The target is a bacterial transglutaminase-like domain-containing protein.

Target sequence: MIRLCSRFVVPRIRVYRVPHGSAGTLVTARMIARLIREGAKDFYVRQKAIQIFRGYGVLPKNRFGEVVALFDWVKKNIRYTRDIFRTELLHSARRMLELRAGDCDDMTILLGAMLMSTGHPVRLALAGFRPHKPHAYSHIYLEVNVRGGWLALDPTMPFSLGWAPPALWKRVCEVEKEEMKCSSETG

Starting minibinder sequence: MIVVLVQSDVDQEVRVRPESDPGQEQSARLDDGRRSAPFFLESDDEIVIVTVTQDGETITLPIEVEDN

Predicted complex (target, then binder):
């Protein structure tokens, strides 16, 4: 058969590198959860979160608007930087506010701390993308509870609030308690 | 981490993988239900292999990873 150059449409493709969590994801998740809890108790972090609400004009009782404001603020005001010193160096939420720069784990810590400090329940999601390695989690992102549903928040991605990576394997971990309990969610 | 965003106005099957790691191949169908798909790959590779199938015809596209 003669192949006519018929209507094959080459799709639009963008391929780019973005930050993600480090190896040893459960160990990293425990450290992130601890720093979130510590940051949530830091009055400086809470005051900054309230300042952000005011700057965005968030109305009283607009709980979803509070989530949107914090998510948008972190995306716009924290410059992503690779960890140029050590791969395991995490910053506290207060330090992140002082530096205005950090990696994806640091940004998750800051956002989680501000949300928790203002009464928003949060948890960590661990995502794996390898079809044949169901426990190889390589990305950590935050989820916030809104009206009983968990909403994904990944400020390092160029996507809107609520977008979650298409994980093949997902595990969720508590943040509020020192004993971080995790459970699996099938994707 | 590498993000691959694929968009198409026609019905296509798309497969993506790092050049060096066929074990990470992921696939999605693009049709009226969705016209775009993101893929997430764990790799230090500088090239991603995107394979597109439309009506039994297949093309393979090596795409360079750009810095974000």
């Amino acid at each position: 058969m003669i192949r006519l150059c018929s209507r094959f449409v080459v799709p639009r493709i963008r391929v780019y590198r973005v930050p993600h969590g480090s190896a040893g994801t459960l160990v990293t998740a425990r450290m992130i959860a601890r720093l979130i809890r510590e940051g949530a108790k830091d009055f400086y972090v809470r005051q900054k979160a309230i300042q952000i609400f005011r700057g965005y004009g968030v109305l009283p009782k607009n709980r979803f608007g509070e989530v949107v404001a914090l998510f948008d603020w972190v995306k716009k005001n924290i410059r992503y930087t690779r960890d140029i010193f050590r791969t395991e160096l995490l910053h506290s939420a207060r330090r992140m506010l002082e530096l205005r720069a950090g990696d994806c784990d640091d940004m998750t810590i800051l956002l989680g701390a501000m949300l928790m400090s203002t009464g928003h329940p949060v948890r960590l999601a661990l995502a794996g993308f390898r079809p044949h390695k169901p426990h190889a989690y390589s990305h950590i992102y935050l989820e916030v509870n809104v009206r009983g549903g968990w909403l994904a928040l990944d400020p390092t991605m160029p996507f809107s609030l609520g977008w979650a990576p298409p994980a093949l394997w997902k595990r969720v971990c508590e943040v509020e308690k020192e004993e971080m309990k995790c459970s699996s969610e099938t994707g | 981490m590498i993000v691959v965003l694929v968009q198409s106005d026609v019905d296509q099957e798309v497969r993506v993988r790092p050049e060096s790691d066929p074990g990470q191949e992921q696939s999605a169908r693009l049709d009226d239900g969705r016209r775009s798909a993101p893929f997430f790959l764990e790799s230090d590779d500088e090239i991603v292999i995107v394979t597109v199938t439309q009506d039994g015809e297949t093309i393979t596209l090596p795409i360079e990873v750009e810095d974000n």

Every structure and binding outcome here comes from prediction, and none has been measured.

The first candidate makes three replacements in the binder: E46Q, Q54E and I63W. In the starting design, our baseline, E46 forms a salt bridge with target R17, Q54 hydrogen-bonds to the backbone of target R7 and V9 while resting on F8, and I63 lies against target V15. With these replacements, predicted binding weakens, so the baseline stays. The binder shifts, and W63 reaches target I13 as well as V15, but the salt bridge and position 54's hydrogen bonds disappear. Glutamate cannot donate to backbone carbonyls as glutamine can, which may explain part of the loss.

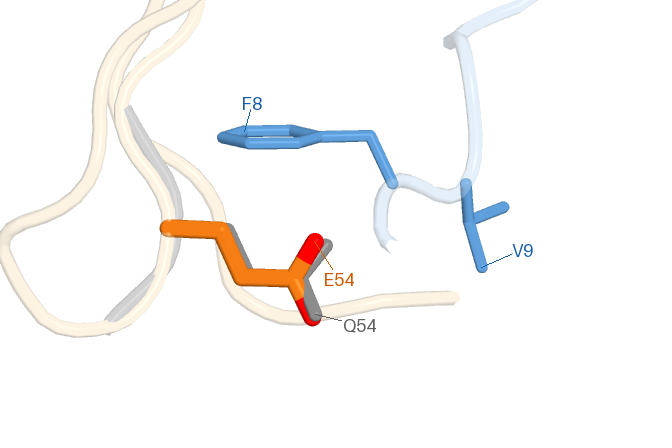
Q54E beside target F8 and V9, with the old side chain gray, the new one orange and target residues blue. The close-ups each come from a single predicted structure, whose polar contacts are dashed; the text follows the consensus of the predictions, so the two can differ.

Next come Q54L, L61G and E64R. Binder Q54 makes the hydrogen bonds just described, while L61 only grazes target V10 and I13, and E64 grazes target V15. This set yields a binder predicted to grip far less firmly than the baseline, and it is dropped. No reliable pose emerges, so there are no new contacts to inspect. Leucine's side chain cannot hydrogen-bond, and glycine often destabilizes a strand; either could contribute.

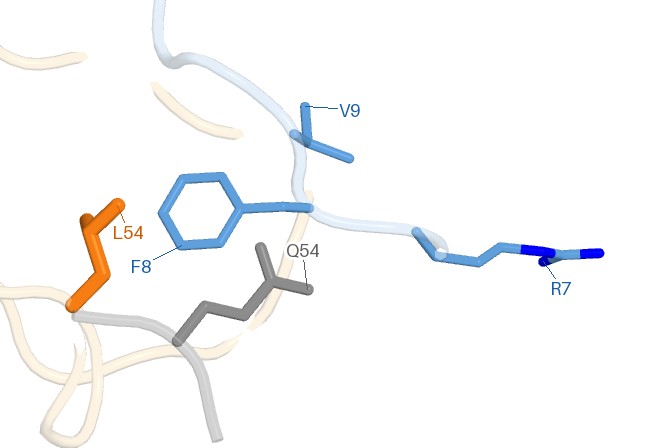
Q54L laid onto the baseline pose, with target R7, F8 and V9.

Another candidate combines Q7E, P38E and E42D. Binder Q7 pairs backbone to backbone with target R12, P38 rests on target W163, and E42 bonds with target R130 and S138. This variant is about the same as the baseline in modelled binding and is not kept. The backbone pairing survives while all three side chains lose contact, suggesting that those side-chain contacts contribute little.

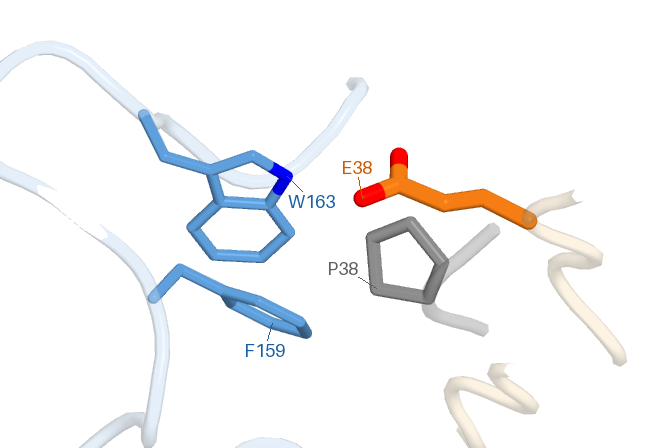
P38E near target F159 and W163.

N68D alters the binder's C-terminal residue, which brushes target Y16 and R17. The predicted effect on its hold: neither tighter nor looser, so N68 stays. The aspartate only skims target R17, probably too lightly for their opposite charges to matter.

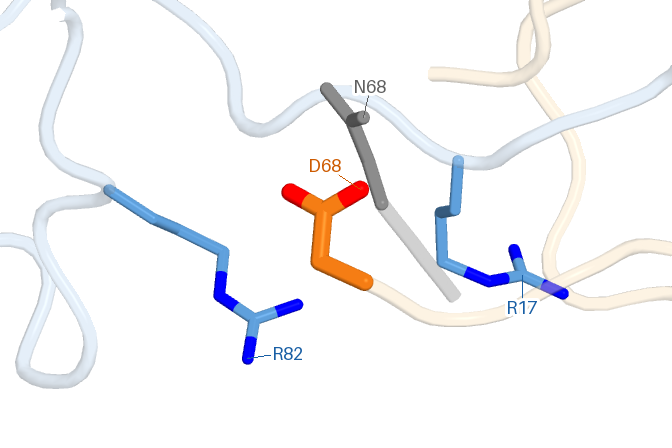
N68D with target R17 and R82.

P38E and E42D return, now alongside F40Y. Binder P38 touches target W163, E42 bonds with target R130 and S138, and F40 nestles among target F129, M157, W163, P165 and P166. With this trio, computed binding holds steady, and the baseline stands. E38 and Y40 both hydrogen-bond to target W163, and D42 keeps the salt bridge to target R130. Binder V3 and L5 lose some packing, however, so gains and losses may cancel.

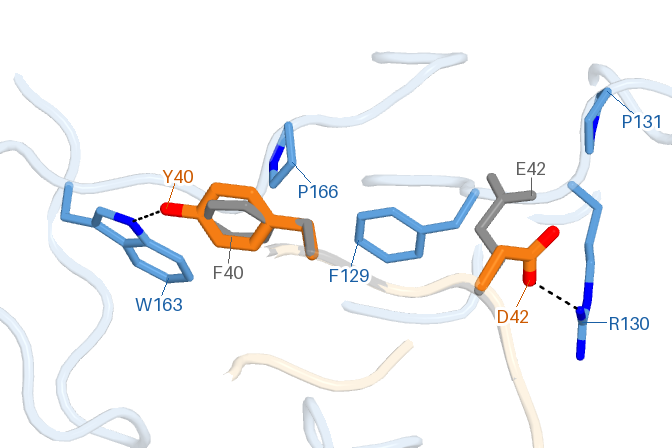
F40Y and E42D among target F129, R130, P131, W163 and P166.

D21S changes a binder loop residue with no lasting target contact. It yields a binder expected to grip about as firmly as the baseline, and is not adopted. Serine does not engage the target either. Binder L5 and F40 shed some packing, apparently at little cost.

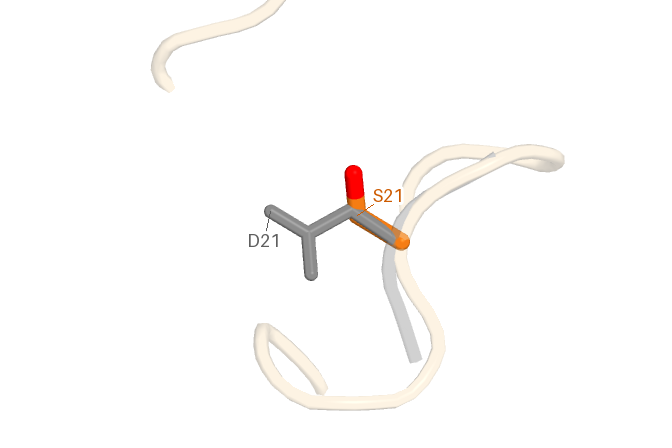
D21S, with no target residue close enough to draw.

D44G removes a binder loop side chain at the fringe of target R17. The variant is essentially no different from the baseline in predicted binding, so D44 remains. Glycine is just as peripheral, suggesting that the aspartate does little for the interface.

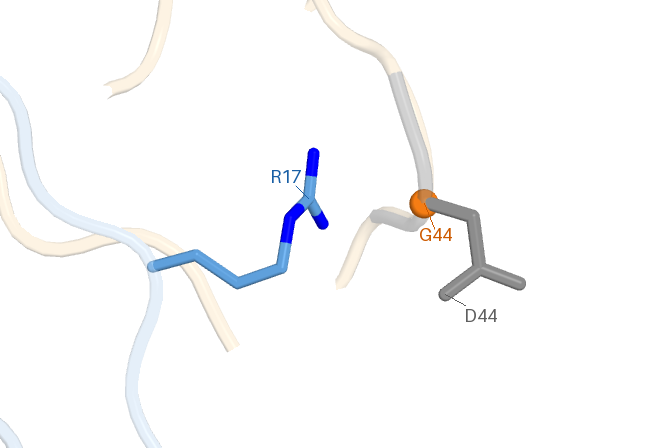
D44G beside target R17.

E42W puts a large aromatic group where the binder has a salt bridge to target R130 and a hydrogen bond to target S138. The modelled hold comes out neither tighter nor looser, and the baseline is unchanged. W42 lies against target F129 and R130, while binder E66 gains a salt bridge to target R14. These contacts may make up for the lost polar bonds.

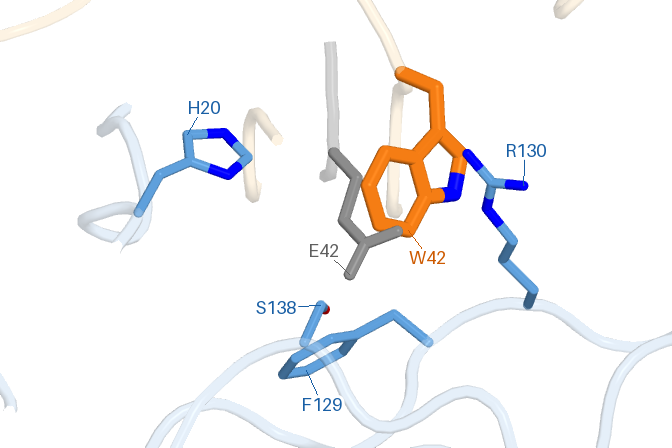
E42W with target H20, F129, R130 and S138.

The next candidate carries M1F, Q24G and E66Y. Binder M1 pairs with the backbone of target V18 and touches H20 and M157. Binder Q24 has no steady partner, and E66 pairs with the backbone of target V15 and R17. With these replacements, predicted binding stays level, and none is kept. F1 finds target F129, G24 remains unengaged, and the backbone bonds persist, plausibly because they need no particular side chain.

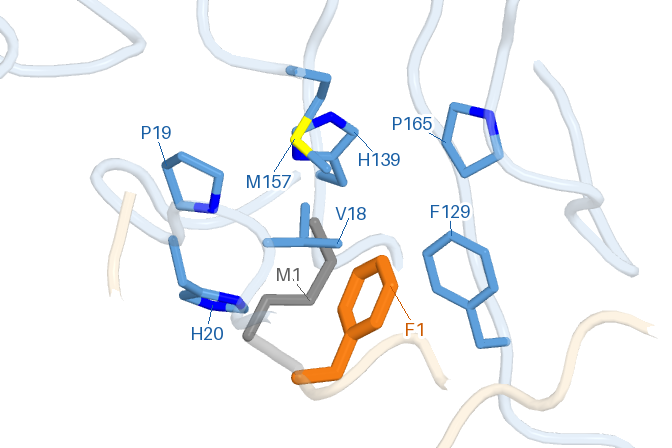
M1F amid target residues including V18, H20, F129 and M157.

Q7P, V10A and F40Y are tried together. Binder Q7 pairs with target R12, V10 touches target V9, and F40 occupies the patch around target W163. They yield a binder predicted to grip far less firmly than the baseline, and are discarded. The binder cannot be placed with confidence. Proline is a reasonable suspect, since it lacks the backbone NH used in strand pairing and glutamate was tolerated here, but this candidate does not isolate it.

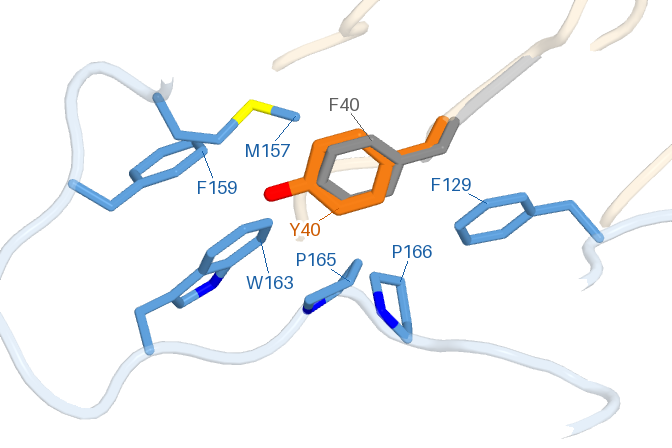
F40Y laid onto the baseline pose, near target F129, M157, F159, W163, P165 and P166.

E64D shortens a binder strand residue that only brushes target V15. The variant roughly matches the baseline in computed binding and is set aside. Aspartate keeps both the charge and the marginal contact, which probably explains why so little changes.

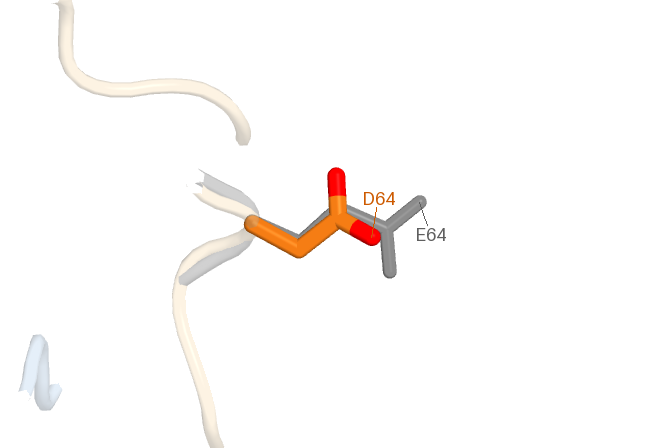
E64D, with no target residue near enough to show.

V4W enlarges a residue in the binder's first strand that sits against target V15. The predicted effect on the hold: far looser, so valine stays. No dependable pose results. Binder V3 and L5 both pair with the target's backbone, and a tryptophan between them probably lacks the room to fit without disturbing that pairing.

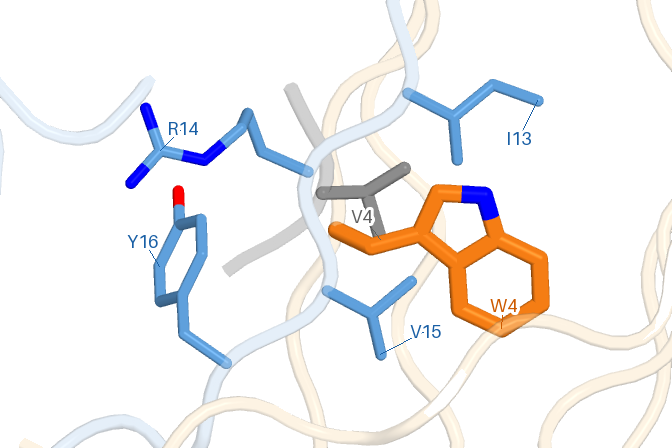
V4W beside target I13, R14, V15 and Y16.

R34Q, D45Y and V65L all fall in binder loops. R34 has no stable contact, D45 hydrogen-bonds through its backbone to target R17, and V65 lies against target V15, Y16 and R17. With these replacements, predicted binding improves greatly, and this candidate becomes the baseline.

The binder settles into a shifted pose. Q34 hydrogen-bonds to the backbone of target L90 and S92 and touches target H91 and R95, while Y45 and L65 largely keep their predecessors' roles. Binder L5 moves from target Y16 and F159 to M31, binder A28 meets target L89, and binder P38 leaves target W163. Removing a positive charge may ease the approach to target R95, although the credit belongs to the three replacements together.

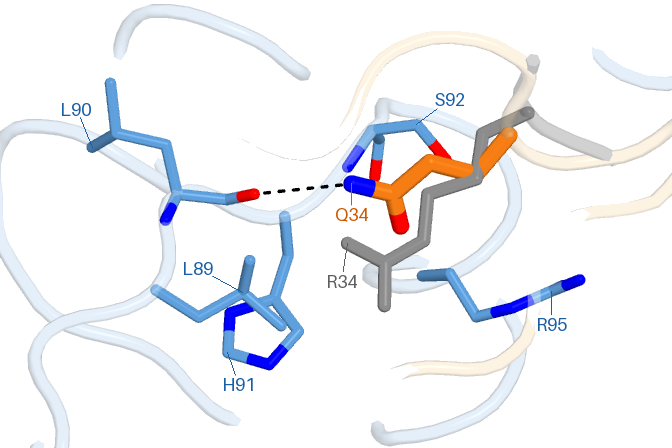
R34Q with target L89, L90, H91, S92 and R95.

On this baseline come V3I, F40Y and L61F. Binder V3 pairs with target Y16 and touches V18 and V27. Binder F40 now pairs with the backbone of target E88 and rests on L90, while binder L61 grazes target V10 and I13. The replacements yield a binder modelled to grip far less firmly, and are rejected. F61 gains packing on target V10, P11 and I13, but the pose moves: I3 meets target W163, Y40 meets target P166, and binder L5 and A28 lose target M31 and L89. The binder seems to slide back toward its earlier, less favored position.

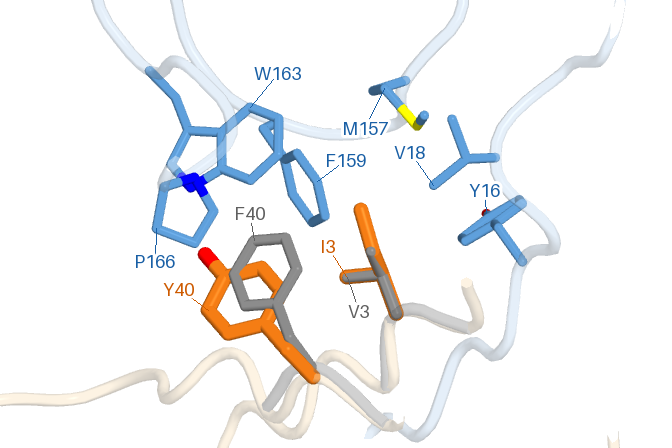
V3I and F40Y with target Y16, V18, M157, F159, W163 and P166.

V4P revisits the binder valine that rests on target V15. The variant is predicted to be a far weaker binder than the baseline and is not retained. Proline scarcely reaches target R14 and V15, and binder V3 loses its packing on target Y16. Taken with V4W, this suggests that the position needs a compact side chain that also suits a strand.

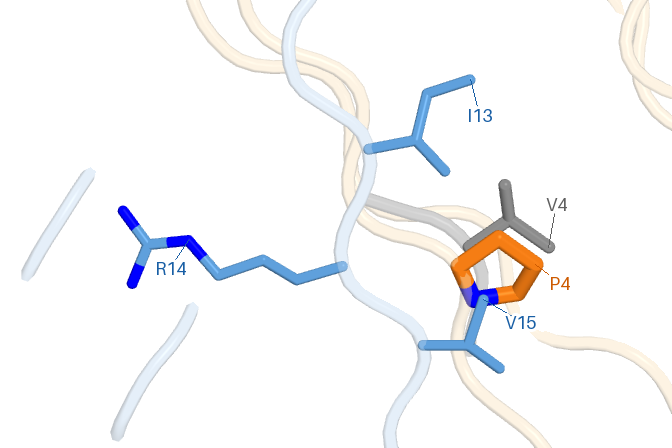
V4P beside target I13, R14 and V15.

E66K reverses the charge of a binder loop residue whose backbone hydrogen-bonds to target R17. The computed hold is far tighter, and E66K joins the baseline. The lysine itself hardly touches target R17, so its own contacts do not explain the gain. Elsewhere, binder M1 reaches target V27, binder Q24 hydrogen-bonds to the backbone of target R86, and binder E42 no longer sits close to the like-charged target E88. The benefit may come indirectly, through better seating of the binder.

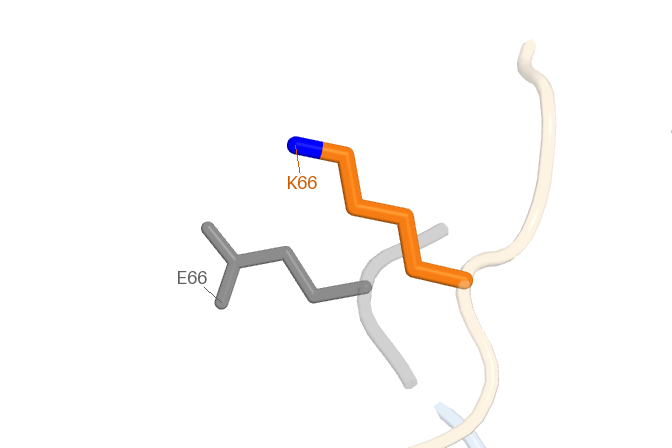
E66K, with no target residue within drawing range.

E46P, D55L and L61Y alter binder residues that lightly touch target R17, S6 and I13, respectively. With these replacements, predicted binding weakens sharply, and the baseline stands. P46 and L55 stay marginal, while Y61 settles against target V10 and I13. However, binder M1 loses target G24 and V27, binder Q7 loses its hydrogen bond to target R14, and binder E42 again approaches target E88. The added bulk or the proline may unsettle the wider interface.

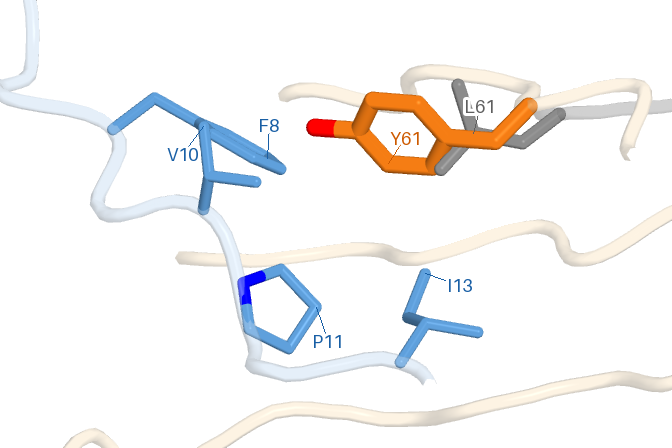
L61Y among target F8, V10, P11 and I13.

F40Y is now tried alone. Binder F40 sits against target T28, M31 and L90 and pairs with the backbone of target E88. The variant yields a complex in which the binder is expected to grip far less firmly than the baseline, so phenylalanine stays. Y40 keeps the backbone pairing and hydrogen-bonds to target T28, but loses target M31. Binder M1 again leaves target G24 and V27, and binder Q7 loses its bond to target R14. The hydroxyl, tolerated in one combination in the starting pose, seems to fit this largely nonpolar site poorly.

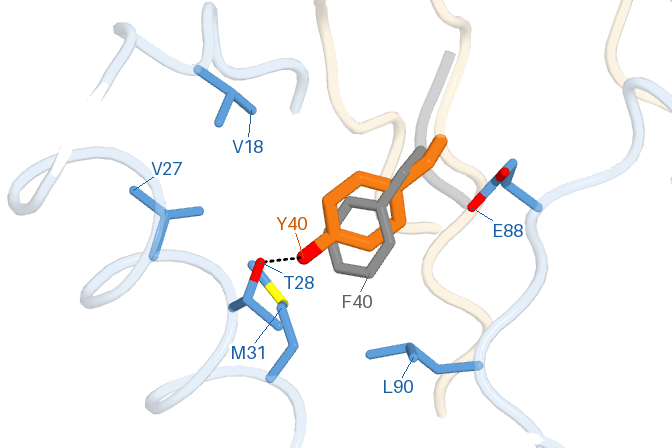
F40Y with target V18, V27, T28, M31, E88 and L90.

The best design overall carries R34Q, D45Y, V65L and E66K. It is predicted to bind far better than the start, with a confidently modelled interface.

Final sequence: MIVVLVQSDVDQEVRVRPESDPGQEQSARLDDGQRSAPFFLESDYEIVIVTVTQDGETITLPIELKDN

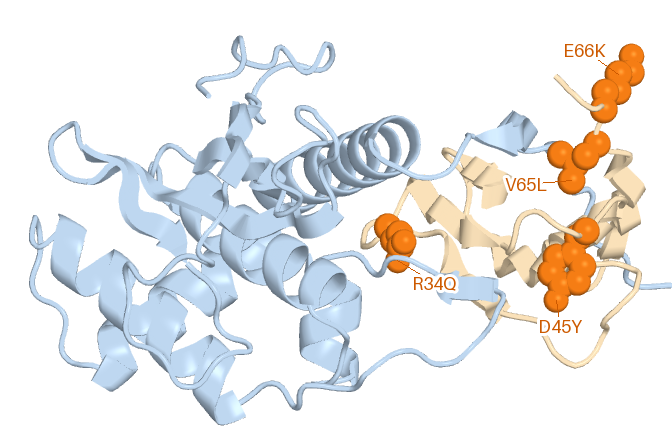
The whole final complex, with the target pale blue, the binder pale orange and side chains that differ from the start as orange spheres.

The predictions favor a binder that pairs its backbone with two stretches of this target. Binder M1, V3, L5 and Q7 run along target V18, Y16, R14 and R12, while binder P38, F40 and E42 pair with target L90, E88 and R86. Nonpolar side chains support that framework: a compact valine at binder position 4 against target V15, leucine at 5 and phenylalanine at 40 against target M31, and binder V6, V50, V52, I59, I63 and L65 along the target stretch from F8 to R17.

At the edges, the favored design uses neutral glutamines at binder positions 34 and 54 to hydrogen-bond with the target's backbone, and binder D31 and D67 to meet target R95 and R17. Lysine is preferred over glutamate at binder position 66, apparently for indirect reasons. The predictions argue against proline in the binder's first strand, great bulk at position 4 and tyrosine at 40 in the final pose. More tentatively, since those changes came only in combinations, they also argue against replacing binder Q54 or L61.